Minibinder mutations against the RNA polymerase omega subunit

The binder covers a mostly helical surface of DNA-directed RNA polymerase subunit omega from Pseudomonadota. Hydrophobic side chains and threonines fill the middle of this surface, while charged residues and short loops line its edges. All structures and binding outcomes here are computational predictions, not measured results.

Target sequence: MARITVEDCLEHIENRFDLTLAATYRAREIAQGHEPRVDINRDKPTVIALREIAEEKTGLEMLRKVPV

Starting binder, 89 residues: SKEAEKLLKLFKKFEKEYEKVLKKLEEAAEDDDDQMNMHVVMMKLFVSAIKQIKNEFKKSKKTKGIVRKYKRKLLLLHDEFLFFLKDIQ

Folding the sequences together gives this model.
């Protein structure tokens, strides 16, 4: 897979704080055994989460899953 | 206020920690190590996120409610940072 940059993810979630939380919340789900939405190539959960965000498979909906 | 000053100090402390980790990851990353380069991307996001909310707090009116809001944001971010560190080991 082509290299993903911060800018690739910002195209879809402009707020850097929100982007960071969305990525890590999704990574926690993947670490718990939830099915990834992209090809994983045995990557670590945080890498998978960033790829999902760059491909628009995961987004701001992740922020609703954590109580505020 | 005293609580606002304590929170700003905490922001600066965690920001320095995040920048240190970023620097170490950048030093370890080779151009063809795609997974390590993605860890660098994630750490750049942590640095960007903490800078964002620190700057928002610095510009804010330092009411008790606003100080509590930003402390919660910082502690949430820091918990995720600690998860990330465990994940990449």

Binder helix 2 runs across target I4, V6, L19, T20, V47 and L50 and reaches R16 and F17. Helix 3 lies alongside, passing from target F17 over T24 and R28 to the K44–T46 segment. Each mutant is built on the current lead and compared with it, beginning with the starting design. Mutations always refer to the binder.

1. F46L/F83Y/D87N changes three contact residues. Binder F46 rests on target T20 and T24, F83 rests on target A27 and R28, and D87 touches target P45 and hydrogen-bonds to T46. By the model, the mutant is less likely to bind. L46 keeps only target T20, Y83 keeps only R28, and N87 hardly reaches the surface. Two hydrogen bonds to target K44 also disappear. Thinner contact along both helices may be responsible, though no single mutation can be blamed.

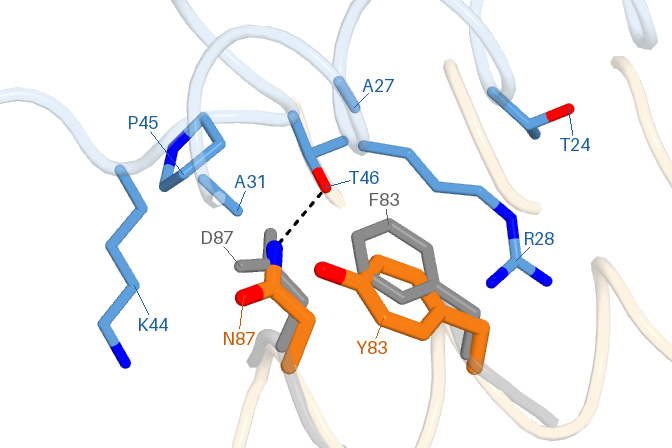
F83Y and D87N near target A27, R28 and K44–T46, with old side chains gray, new ones orange and target residues blue. These views use one predicted model apiece and draw its polar contacts as dashes; some don't hold up in repeat predictions, and the text doesn't count them.

2. In A49K/I53L/F83L, the replaced A49 and I53 both touch target F17, A49 also meets target T20, and F83 lies against target A27 and R28. The model rates this mutant far less likely to bind. It cannot place the binder reliably, so there are no new contacts to read. One possibility is that a long, charged lysine does not fit where alanine's methyl group sits.

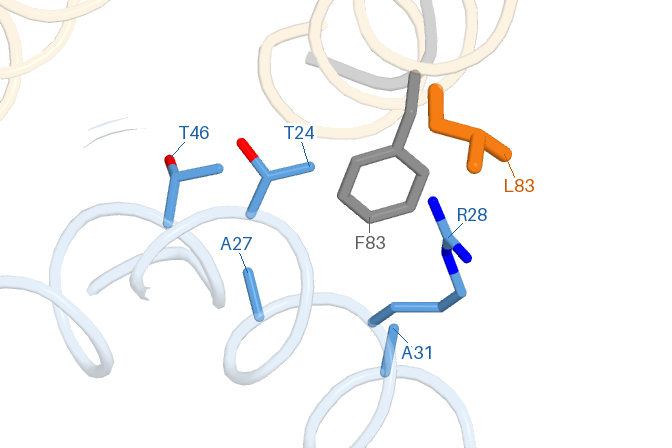
F83L beside target T24, A27, R28 and A31.

3. Q35N/D87Y shortens a glutamine that hydrogen-bonds to the backbone of target K44 and replaces the aspartate bonded to target T46. Predicted binding becomes less likely. N35 only grazes the target, while Y87 leans on target A31 and P45 without the old hydrogen bonds. Loosening the target's K44–T46 segment from both helices at once may cost more than the ring's packing returns.

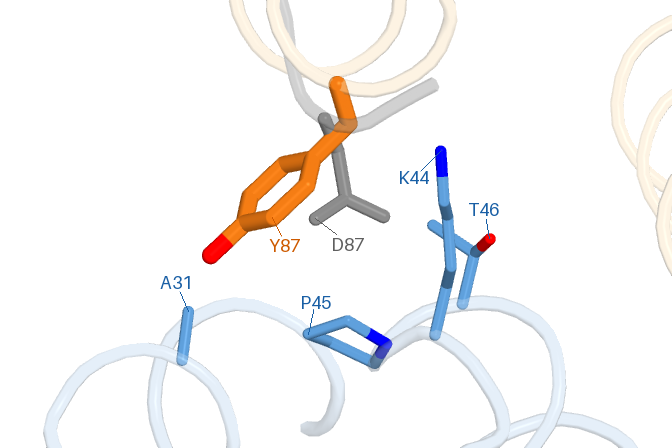
D87Y with target A31, K44, P45 and T46.

4. A49G removes the methyl group that sits against target F17 and T20. The mutant is about as likely to bind, by the model, and is not kept. G49 makes only faint contact, and binder M42 picks up target T24. The methyl group's packing appears to contribute little.

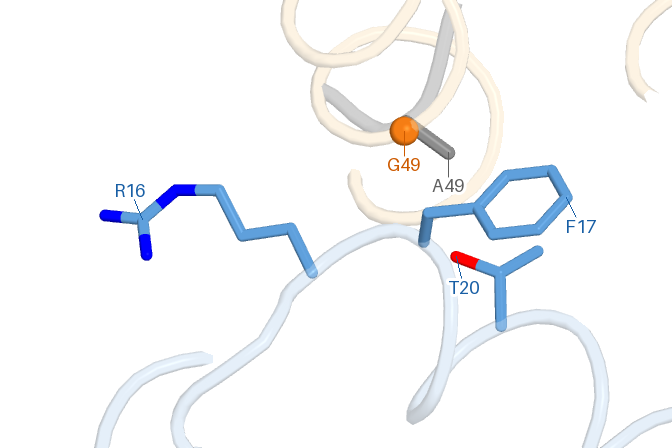
A49G facing target R16, F17 and T20.

5. L77Y puts an aromatic ring on helix 3 where leucine touches target F17 and T20. The model finds it less likely to bind. Y77 keeps both contacts, adds target L21 and hydrogen-bonds to T20. However, binder L45 loses its backbone hydrogen bond to target T20, and binder F46 and A49 lose target T24 and T20, respectively. The larger side chain probably gains its contacts at the expense of helix 2.

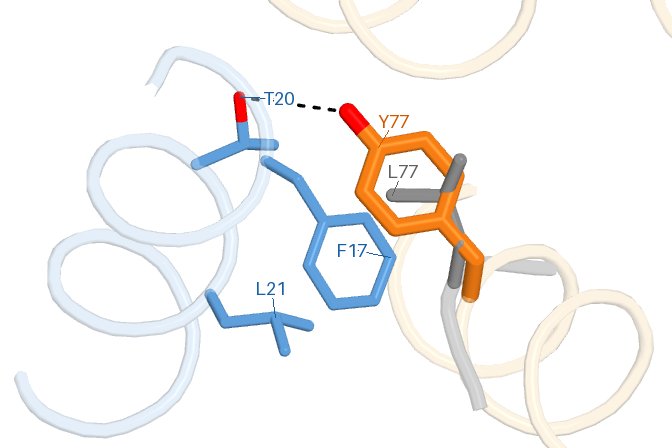
L77Y against target F17, T20 and L21.

6. D87S trims the aspartate that touches target P45 and hydrogen-bonds to both the backbone and side chain of T46. The computed likelihood of binding hardly moves, and the current lead stays. S87 scarcely meets the target, but binder D31 and D34 gain a backbone hydrogen bond and a salt bridge, respectively, with target R3. Either the aspartate's bonds are dispensable or these new contacts offset their loss.

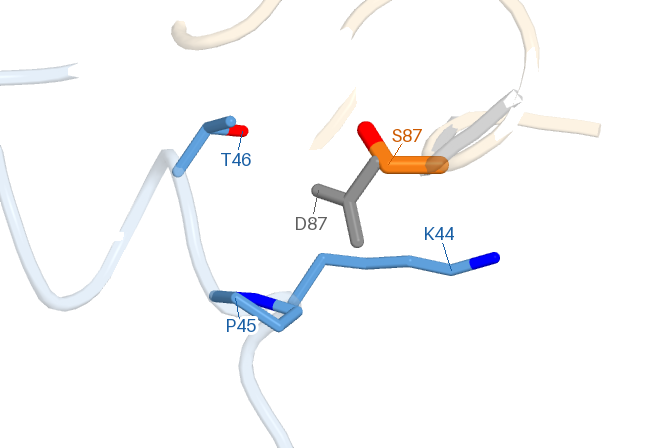
D87S next to target K44, P45 and T46.

7. L45V/E80W alters both interface helices. L45 touches target V6 and L19, with its backbone bonded to T20, while E80 touches target Y25, hydrogen-bonds to T24 and forms a salt bridge with R28. This mutant is far less likely to bind, according to the model. V45 still meets target V6, L19 and T20 but lacks the hydrogen bond, and W80 spreads over target L21, T24, Y25 and R28 with no polar bonds. Binder Q52 also loses its bond to target F17. The bulky indole, the shorter valine or both may unsettle helix 2.

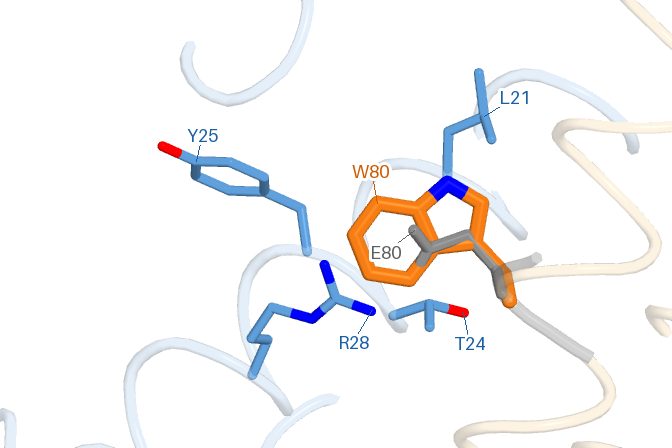
E80W among target L21, T24, Y25 and R28.

8. K44R/Q52D/E80S exchanges three polar residues. Binder K44 lies on target V6, Q52 hydrogen-bonds to target N15 and the backbone of R16 and F17, and E80 engages target T24, Y25 and R28. The model sees binding as about equally likely, so none is carried forward. R44 has no stable contact, D52 forms a salt bridge with target R16, and S80 retains a hydrogen bond to target T24. The bridge to target R28 seems nonessential here, although gains and losses may cancel.

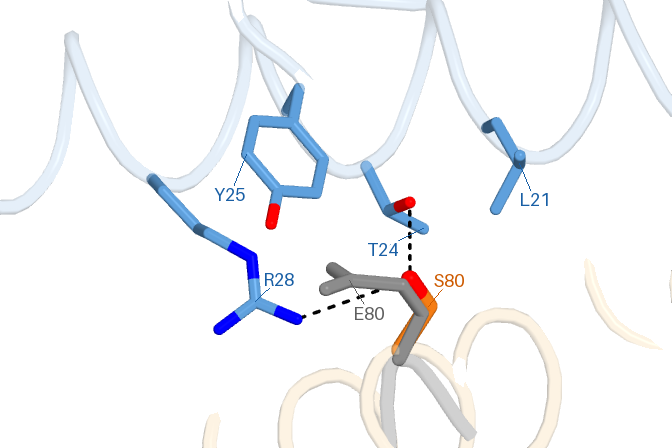
E80S with target L21, T24, Y25 and R28.

9. I88L swaps isomers at the end of helix 3, where isoleucine only brushes target K44 and T46. Binding is predicted to be about as likely as before, and the current lead is unchanged. L88 hydrogen-bonds to target K44 through its backbone, while binder D87 loses packing on target T46. The choice of isomer seems to matter little at this edge.

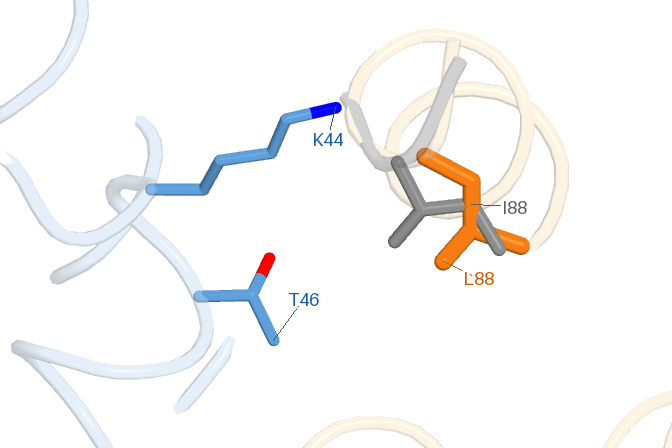
I88L near target K44 and T46.

10. M38L/A49Y/D87L replaces a methionine lying on target I4, V47 and L50, the alanine on target F17 and T20, and the aspartate at target P45 and T46. By the model, binding is far less likely. No dependable arrangement of the complex emerges. As with lysine, tyrosine may be too large for binder position 49, though the two leucines could also contribute.

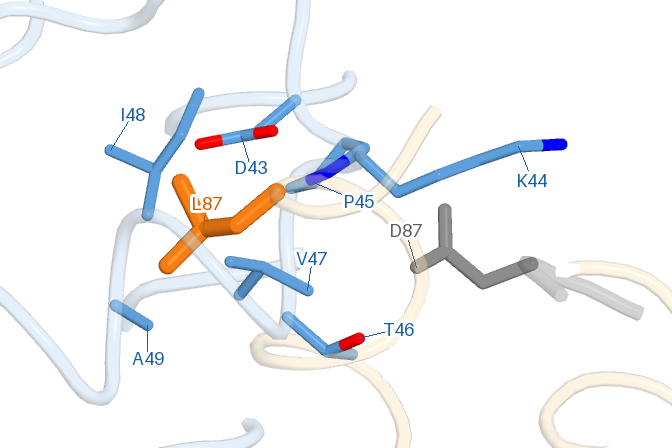
D87L, overlaid on the current lead's pose, beside target K44, P45, T46 and V47.

11. Q35M/A49I/F84H changes the residues that contact target K44, the F17/T20 pair and T46, respectively. The mutant comes out of the model far less likely to bind. M35 touches target D43 and K44 without a hydrogen bond, I49 touches target R16, F17 and T20, and H84 stays on target T46. Nearby, binder L45, F46 and S48 each lose a contact, as if isoleucine props helix 2 away. Lysine, tyrosine and isoleucine at binder position 49 all accompany large setbacks, but none is tested alone.

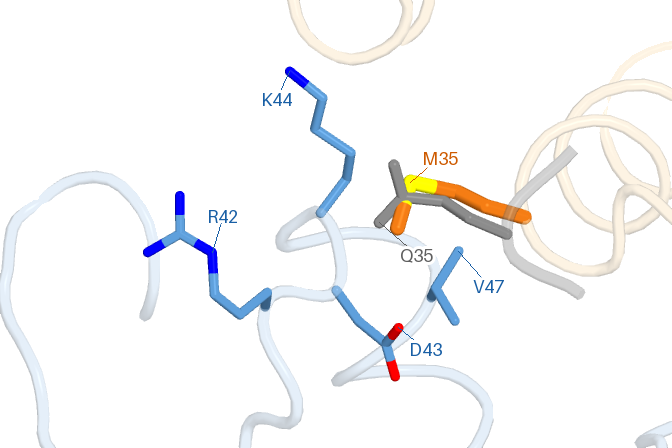
Q35M alongside target R42, D43, K44 and V47.

12. K20R/L76P/D87E spans helices 1 and 3. Binder K20 has no lasting target contact, L76 skims target Y25, and D87 holds target P45 and T46. The model makes this mutant more likely to bind, and it becomes the current lead. E87 preserves the aspartate's contacts and adds packing and a backbone hydrogen bond with target K44, while binder Q89 loses its bond there. R20 and P76 gain no contacts. Glutamate's longer reach is a plausible cause, but proline could also reshape helix 3, and their effects are not separated.

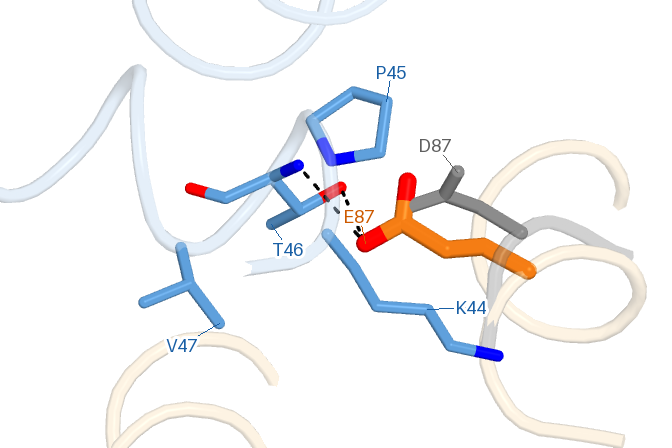
D87E at target K44, P45, T46 and V47.

13. L45I/S48G acts on helix 2, where L45 contacts target V6, L19 and T20, and S48 touches and hydrogen-bonds to target R16. Predicted binding is more likely, and both mutations join the current lead. I45 keeps the leucine's contacts, including the backbone hydrogen bond, and adds packing on target T20. G48 all but lets go of target R16. Isoleucine may fit this hydrophobic patch better, or glycine may give the helix room to settle.

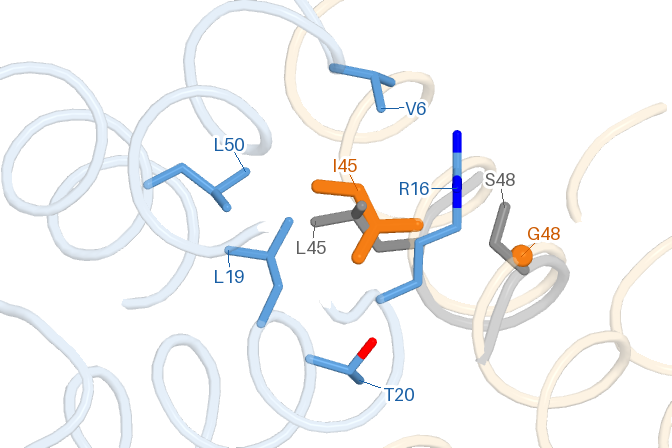
L45I and S48G with target V6, R16, L19 and T20.

14. D34W/M42H replaces an aspartate paired with target R3 and a methionine spanning target T20, A23, T46 and L50. The mutant is about as likely to bind in the model and is set aside. W34 lies across target M1, I4, V47 and R51 and hydrogen-bonds to D43, whereas H42 keeps only target T46 and L50. A gain at the edge may be cancelled by poorer packing in the centre.

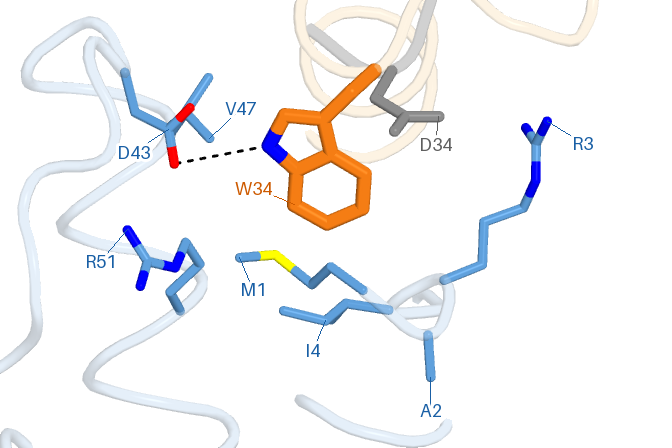
D34W among target M1, R3, I4, D43, V47 and R51.

15. K73G removes a helix 3 side chain that lies against target F17. The model judges the mutant less likely to bind. G73 is nearly out of contact, and binder Q52 loses its hydrogen bond to the backbone of target F17. Lysine's hydrocarbon stem probably helps cover the ring, and glycine may also loosen the helix.

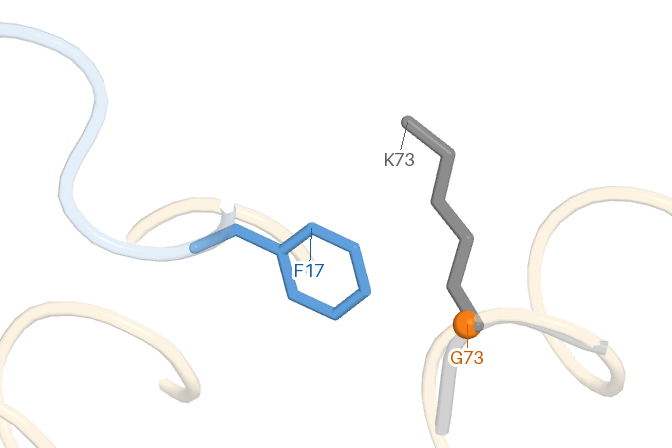
K73G opposite target F17.

16. D34Y places a tyrosine where aspartate forms the salt bridge with target R3. By the model, this mutant is more likely to bind, and it takes over as the current lead. Y34 rests on target M1, and binder Q35 shifts its hydrogen bond from target K44 to D43. Aromatic packing seems to suit this edge better than an exposed charge pair, consistent with the possible trade-off in D34W/M42H.

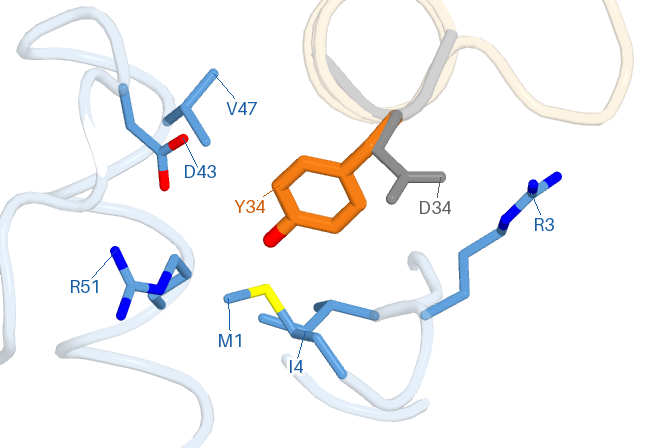
D34Y near target M1, R3, I4 and D43.

17. K44P puts proline in the middle of helix 2, where the binder's lysine touches target V6. Binding becomes far less likely in the model. The binder has no trustworthy placement on the target. Since the arginine mutant gives up the same contact without evident cost, the likely cause is proline's disruption of the helical backbone beside binder I45.

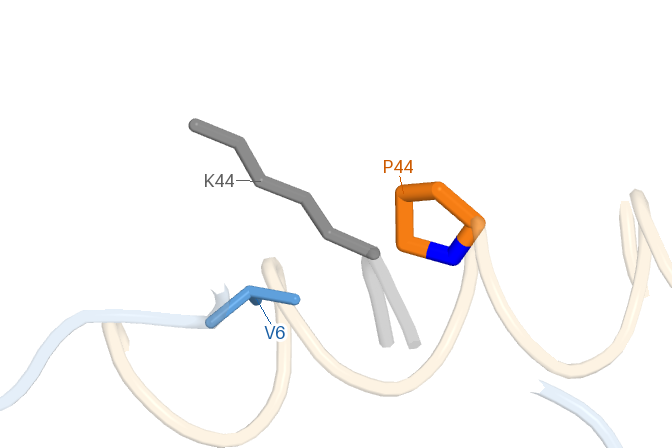
Binder K44P beside target V6.

18. N37D/E87L changes an asparagine resting on target R3 and the glutamate that covers target K44–T46 and hydrogen-bonds to T46. The mutant is predicted to be less likely to bind. D37 forms a salt bridge with target R3, but binder D31 loses its backbone bond there. L87 keeps only target P45, and binder M42 loses target T46. The new charge pair probably cannot repay these losses.

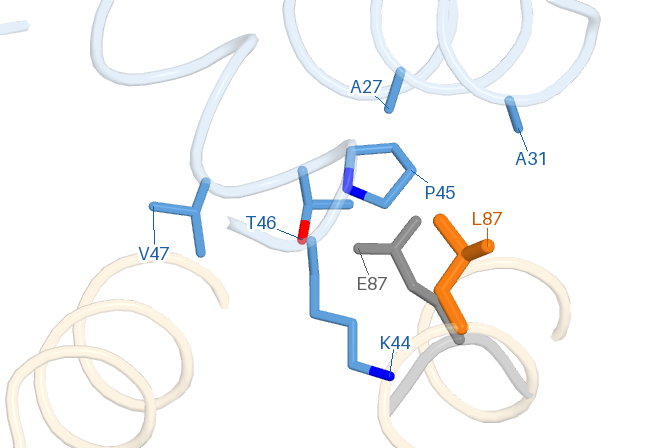
E87L with target A27, A31 and K44–V47.

The best design overall is mutant 16, which carries K20R/D34Y/L45I/S48G/L76P/D87E. By the model, it is far more likely to bind than the starting design, and its interface is predicted with confidence.

Final binder: SKEAEKLLKLFKKFEKEYERVLKKLEEAAEDDDYQMNMHVVMMKIFVGAIKQIKNEFKKSKKTKGIVRKYKRKLLPLHDEFLFFLKEIQ

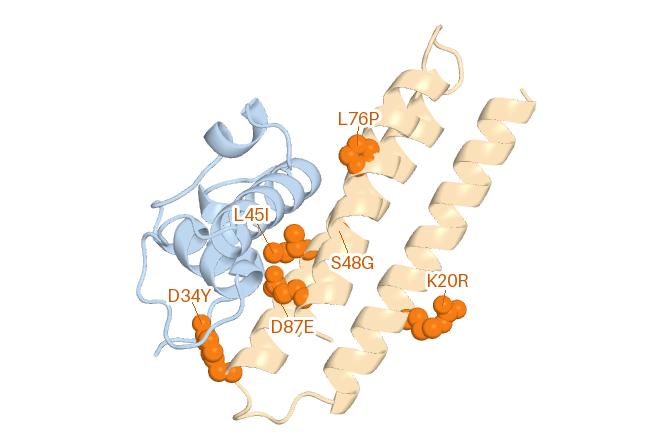
The final complex, with the target pale blue, the binder pale orange and side chains that differ from the start shown as orange spheres.

The predictions favor an unbroken helix 2 with a hydrophobic face. Binder M38, V41, M42, I45 and F46 cover the target patch formed by I4, V6, L19, T20, A23, T24, V47 and L50. Isoleucine at binder position 45 is favored together with glycine at 48, and position 49 appears to need a small residue, alanine or glycine. Binder I53 and K73 cover target F17, while binder Q52 bonds to its backbone. At the other end, tyrosine at binder position 34, against target M1, is the only gain traced to a single mutation.

On helix 3, the predictions favor leucine over tyrosine at position 77 and a polar residue at 80 that can hydrogen-bond to target T24. The best design keeps binder F83 and F84 and has glutamate at 87 against target K44–T46, although serine is tolerated in place of the original aspartate. The model's results argue against proline in the middle of helix 2, glycine at 73 and, less certainly, bulk at 49 or 80 and leucine or tyrosine at 87. Extra contacts from one side chain are not expected to help if they displace helix 2 from target T20.